# Mutating a nanobody against a Streptomyces ATP-binding cassette protein

The target was an ATP-binding cassette domain-containing protein from Streptomyces, possibly a single domain of it.

Target sequence: FQAFNLLPTLTALENITLPMDIAGRKPDAEWLNRVVETVGLAGRLKHRPTELSGGQQQRVAVARALAARPEIIFGDEPTGNLDSR

Starting nanobody, numbered sequentially like the target: QVQLVESGGGLAQAGGSLRLSCAASGRTFSVRLFAWFRQPPGKEREFVAAGTPDEFYGYYADSVKGRFTISRDNAKNTVYLQMNSLKPEDTAVYYCAAIVYDGDPYALRKRYWGQGTQVTVSS

All structures and binding changes below were predicted by computer, and none was measured.

Step 1. The mutation Ile99Tyr replaced a CDR3 side chain that rested against the target's Asp21. The predicted effect was a looser hold than that of the current lead, the starting design. The tyrosine reached target Ile22 and hydrogen-bonded to its backbone, but the binder's Pro105 and Tyr106 lost their contacts with target Leu13, Ala29 and Leu32. The larger ring probably displaced the rest of the loop.

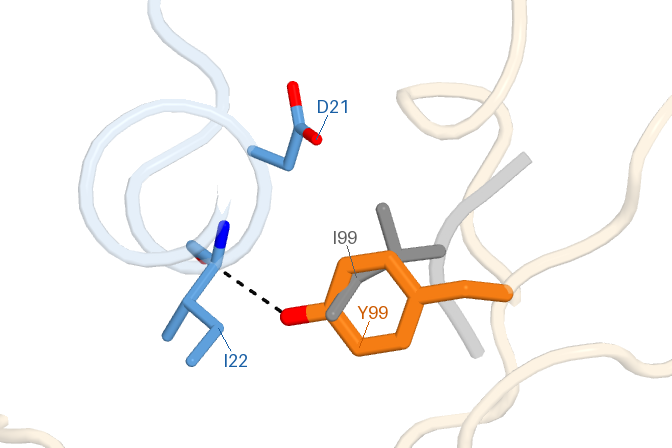
Ile99Tyr beside target Asp21 and Ile22, with the old side chain gray, the new one orange and target residues blue. The close-ups each come from a single predicted structure, whose polar contacts are dashed; some don't hold up in repeat predictions, and the text doesn't count them.

Step 2. In CDR3, Tyr106 lay against the target's Ala29 and Leu32. Tyr106Phe was predicted to be on par with the current lead and was not kept. Phenylalanine preserved both contacts, suggesting that this nonpolar patch needed the ring more than the hydroxyl.

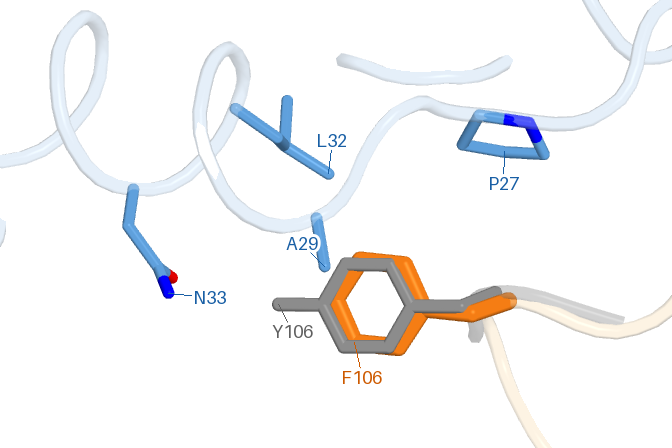
Tyr106Phe with target Pro27, Ala29, Leu32 and Asn33.

Step 3. Tyr101Pro removed a CDR3 ring that touched the target's Asp21. In the model, it appeared to compromise binding. Proline made no lasting contact, while the binder's Tyr59 lost target Arg64 and its Arg111 lost target Gly24. Proline restricts the backbone and may have distorted the loop.

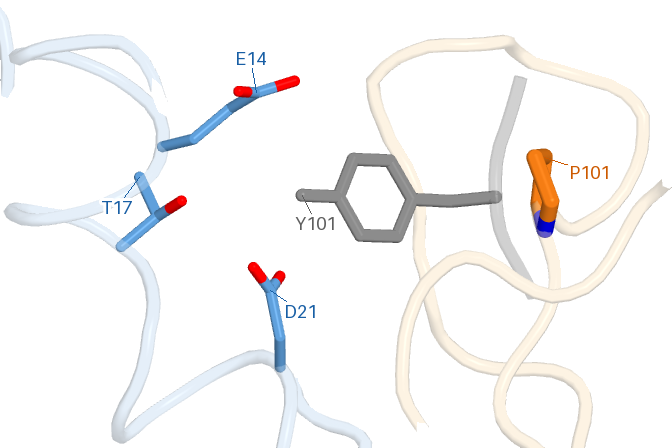
Tyr101Pro with target Glu14, Thr17 and Asp21.

Step 4. Arg111, in CDR3, hydrogen-bonded to the backbone of target Ile22 and Ala23 and leaned on Ala23 and Gly24. With Arg111Tyr in place, the binder was predicted to fall far short of the current lead. No reliable complex emerged. Arginine suits the exposed carbonyls at the end of a helix, and tyrosine probably could not reproduce its hydrogen bonds.

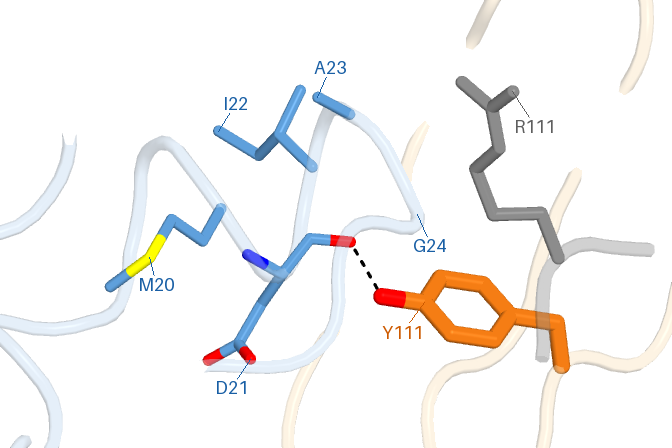
Arg111Tyr near target residues Met20 to Gly24.

Step 5. Tyr59Gln and Arg109Pro were made together. In CDR2, Tyr59 touched target Asn5, Leu7, Leu18, Ile22 and Arg64. In CDR3, Arg109 formed a salt bridge with target Asp21, hydrogen-bonded to Thr17 and touched Gly24 and Pro27. This form performed far worse than the current lead in the prediction and could not be placed with confidence. Losing either the ring or the charge might have been responsible.

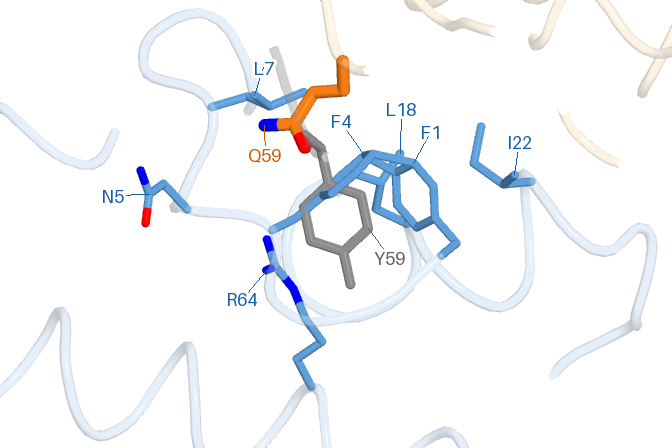
Tyr59Gln with target Asn5, Leu7, Leu18, Ile22 and Arg64.

Step 6. Tyr101Lys put a positive charge where the binder's ring met target Asp21. The predicted hold was neither tighter nor looser, and the current lead stayed. Lysine formed no stable salt bridge, although the binder's Leu108 gained a contact with target Lys26. The ring seemed dispensable, which pointed to proline itself as the difficulty in step 3.

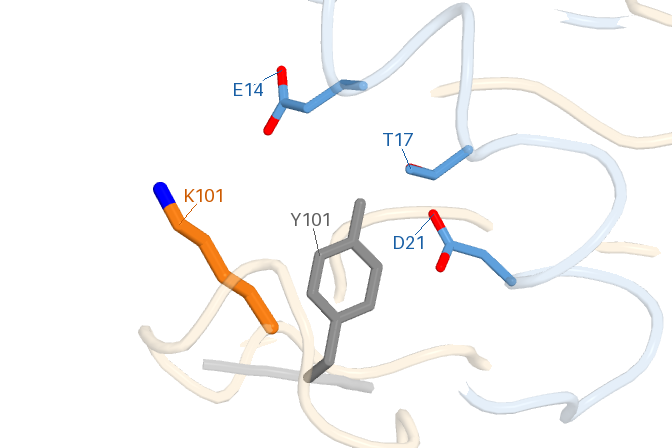
Tyr101Lys with target Glu14, Thr17 and Asp21.

Step 7. Arg32, in CDR1, formed a salt bridge with the target's Glu14. Arg32Asn was expected to bind about as well as the current lead and was not adopted. Asparagine only grazed target Leu10. Small shifts elsewhere, including a new contact between the binder's Tyr101 and target Glu14, may have offset the lost charge pair.

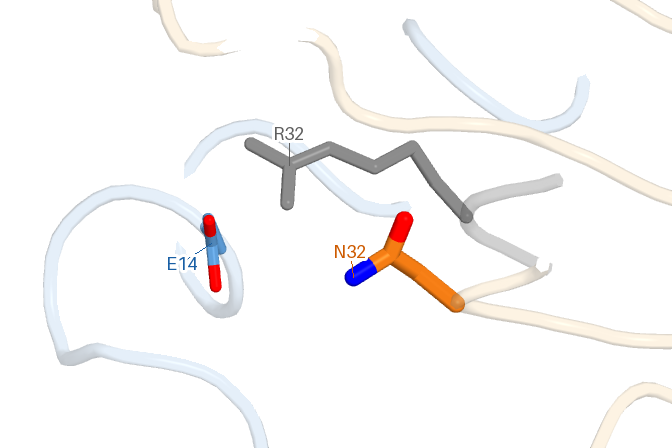
Arg32Asn with target Glu14.

Step 8. Tyr57Ile and Ile99His were combined. In CDR2, Tyr57 lay against target Phe1, Gln2 and Pro8 and hydrogen-bonded to Gln2, while Ile99 in CDR3 touched target Asp21. The pair appeared to compromise modelled binding severely, leaving no trustworthy binding geometry. Isoleucine offered less surface than tyrosine, and histidine may have disturbed CDR3, but their effects could not be separated.

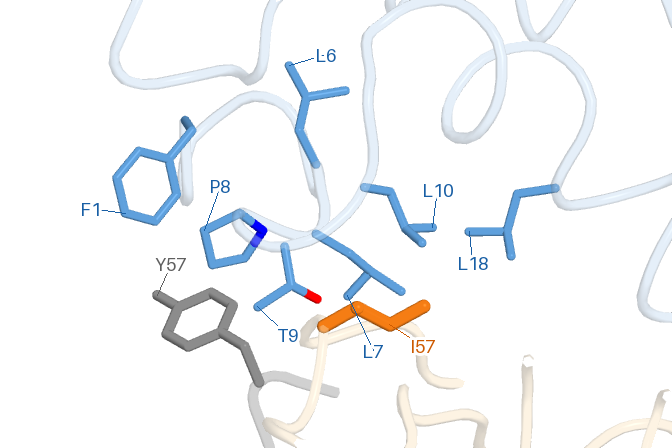
Tyr57Ile, laid onto the earlier design's pose, with target Phe1, Leu7, Pro8 and Thr9.

Step 9. Tyr101Asn and Tyr106Trp changed the CDR3 rings that touched target Asp21 and target Ala29 and Leu32, respectively. With both in place, the binder was predicted to underperform the current lead. Asparagine found no regular partner, whereas tryptophan kept the old contacts and added target Pro27. The contacts did not clearly explain the decline, and neither mutation was tested alone.

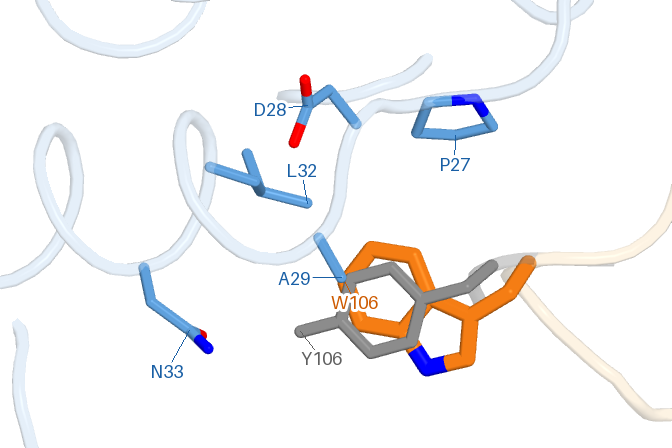
Tyr106Trp with target Pro27, Asp28, Ala29, Leu32 and Asn33.

Step 10. Phe56Asp in CDR2 and Gly103Ser in CDR3 altered residues with no persistent target contact. This form performed better in the prediction and became the current lead. Neither new side chain engaged the target, but the binder's Arg32 gained a hydrogen bond to the backbone of target Thr9 and a contact with Leu10, and the binder's Asp54 reached Thr9. The benefit was probably indirect, through loop shape, and could not be assigned to either mutation.

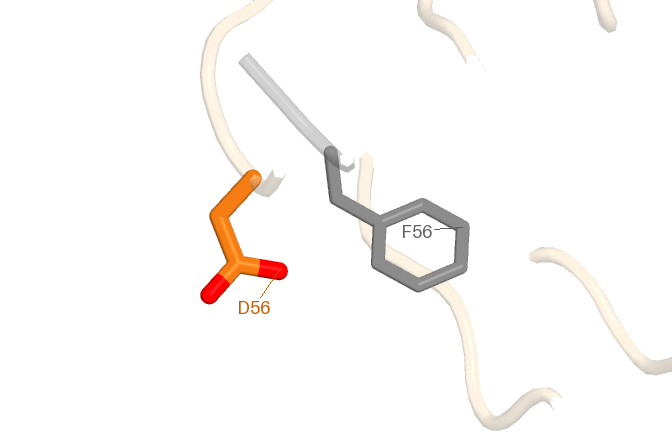
Phe56Asp, with no target residue close enough to be drawn.

Step 11. Gly58Ala added a methyl group to a CDR2 residue that only brushed target Asn5 and Leu7. The predicted hold became far looser. Alanine made no consistent contact, and despite some new packing elsewhere, the binder lost the Arg32 salt bridge to target Glu14, the Thr52 hydrogen bond to target Thr9 and the Ala50 contact with target Ile22. The loop probably needed glycine's small size or backbone freedom.

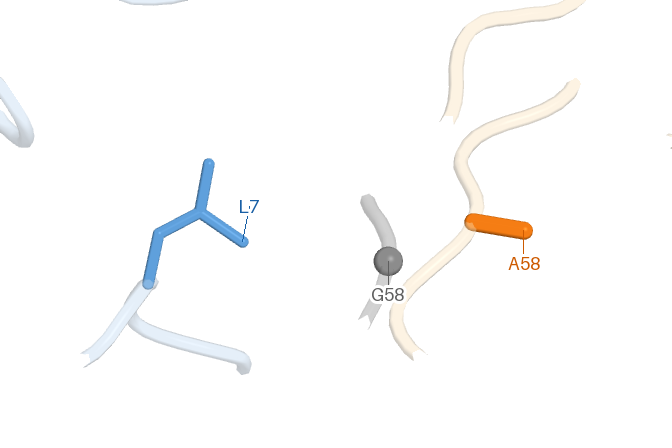
Gly58Ala with target Leu7.

Step 12. Tyr59Lys replaced the CDR2 ring lying among target Asn5, Leu7, Leu18, Ile22 and Arg64. It was predicted to be a far poorer binder than the current lead. Lysine kept only a glancing contact with Ile22, and the binder's Glu55 lost its hydrogen bonds to target Thr9. A slender, positive side chain was probably ill suited to a largely nonpolar site bordered by arginine.

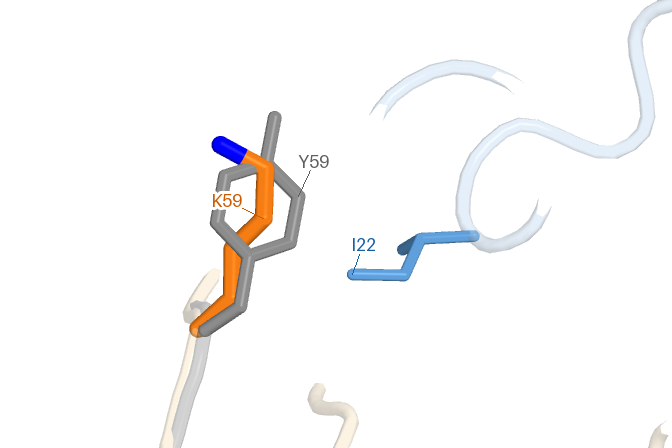
Tyr59Lys with target Ile22, the old binder laid onto the new pose.

Step 13. Arg32Lys kept the charge of a CDR1 residue that now paired with target Glu14, touched Leu10 and hydrogen-bonded to the Thr9 backbone. The mutation appeared neutral in the model and was not retained. Lysine still touched Leu10 but lost both polar interactions and lay near the like-charged target Arg48. As in step 7, the salt bridge seemed expendable.

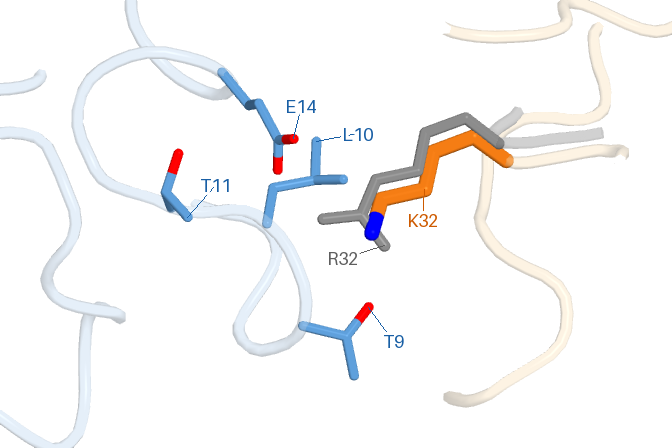
Arg32Lys with target Thr9, Leu10, Thr11 and Glu14.

Step 14. Arg32Ser and Leu33Glu changed adjacent CDR1 residues, the first contacting target Thr9, Leu10 and Glu14, the second resting on target Leu18. With both in place, the binder was predicted to trail the current lead by a wide margin, and its placement was uncertain. Since position 32 had tolerated other residues, a charge against nonpolar Leu18 was the likelier cause, although Leu33Glu was never isolated.

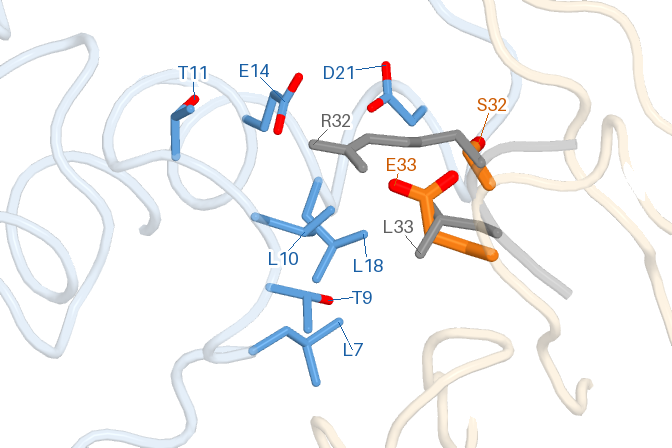
Arg32Ser and Leu33Glu with target Thr9, Leu10, Glu14, Leu18 and Asp21.

Step 15. In the current lead, the binder's Tyr101 touched target Glu14 and Asp21 and hydrogen-bonded to Asp21. The Tyr101His form performed on a par with it in the prediction and was not kept. Histidine held none of these contacts, while the binder's Leu108 gained target Gly24. Again, this side chain seemed to contribute little.

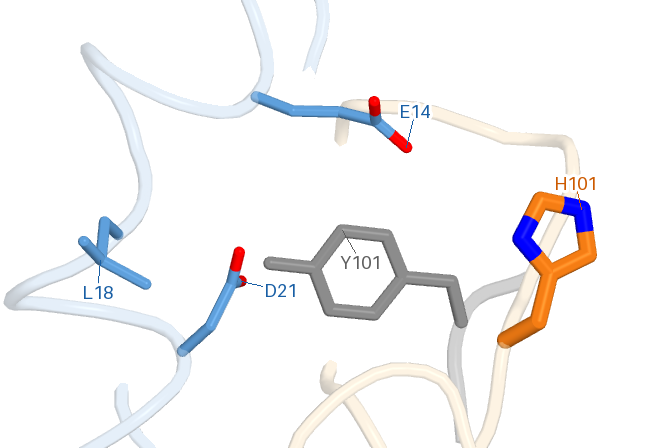
Tyr101His with target Glu14, Leu18 and Asp21.

Step 16. Glu55Ser shortened a CDR2 residue that touched target Pro8 and Thr9 and hydrogen-bonded to Thr9, including its backbone. The predicted hold was tighter, and this variant became the current lead. Serine only skimmed both residues, but the binder's Asp54 gained a hydrogen bond to Thr9. Removing a long acidic neighbor may have let the aspartate settle into place.

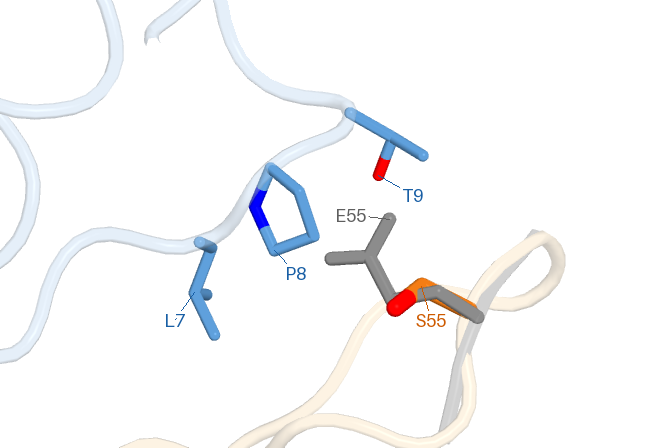
Glu55Ser with target Leu7, Pro8 and Thr9.

Step 17. Asp54Glu lengthened the CDR2 residue that now touched and hydrogen-bonded to target Thr9. It was expected to equal the current lead and was not adopted. Glutamate kept the contact without the hydrogen bond, suggesting that this bond alone did not explain the predicted gain in step 16.

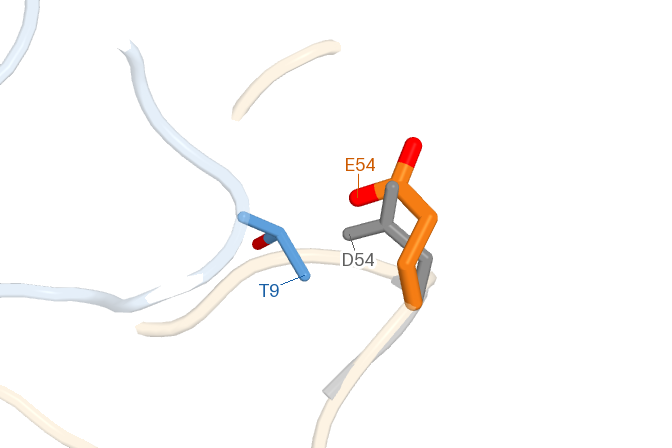
Asp54Glu with target Thr9.

Step 18. Tyr59Leu put a smaller nonpolar side chain in place of the CDR2 ring contacting target Asn5, Leu7, Leu18, Ile22 and Arg64. It appeared to weaken modelled binding. Leucine retained only Asn5, and the binder's Tyr57 lost target Phe1 while gaining Asn5 and Leu7. Leucine was less disruptive than lysine, but probably lacked the ring's reach and breadth.

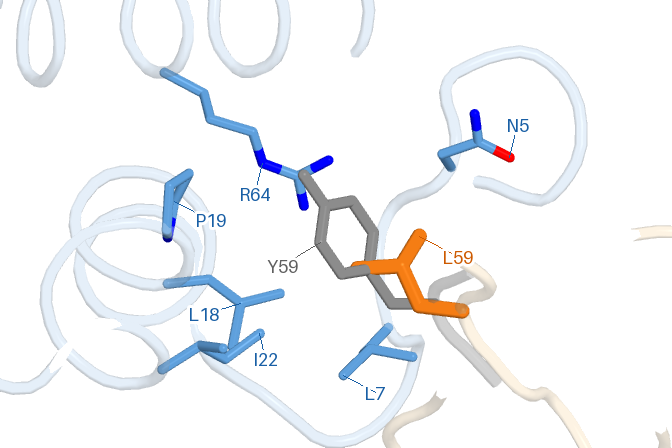
Tyr59Leu with target Asn5, Leu7, Leu18, Pro19, Ile22 and Arg64.

The best design was the lead from step 16, carrying Glu55Ser, Phe56Asp and Gly103Ser. It was predicted to bind far better than the starting nanobody, with a confidently modelled interface.

Final sequence: QVQLVESGGGLAQAGGSLRLSCAASGRTFSVRLFAWFRQPPGKEREFVAAGTPDSDYGYYADSVKGRFTISRDNAKNTVYLQMNSLKPEDTAVYYCAAIVYDSDPYALRKRYWGQGTQVTVSS

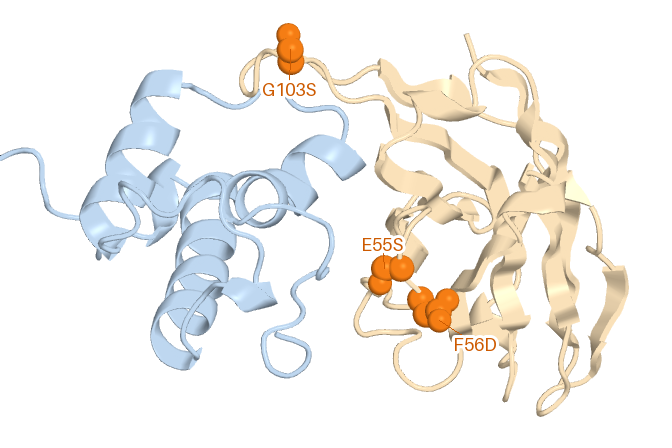
The final complex, with the target pale blue, the binder pale orange and the side chains that differ from the start as orange spheres.

The predictions favored nonpolar cover for the target's Leu18 and Ile22, supplied by the binder's Leu33, Phe37, Phe47, Ala50 and Tyr59. Position 59 did best with its broad aromatic ring, and position 58 with glycine. They also favored binder Arg111 against the backbone of target Ile22 and Ala23, and accepted tyrosine or phenylalanine at binder position 106 against target Ala29 and Leu32. The binder's Arg109, paired with target Asp21, and Tyr57, against the target's N-terminal loop, looked worth keeping, although each was changed only in a double mutant.

Around target Thr9, the predictions favored a small serine at binder position 55, beside the polar residues at 52 and 54, with Asp56 and Ser103 supported only as a pair. Binder positions 32 and 101 tolerated several polar replacements. The changes to avoid were a bulky ring at 99, proline at 101, tyrosine at 111, alanine at 58, lysine or leucine at 59 and, probably, a charge at 33.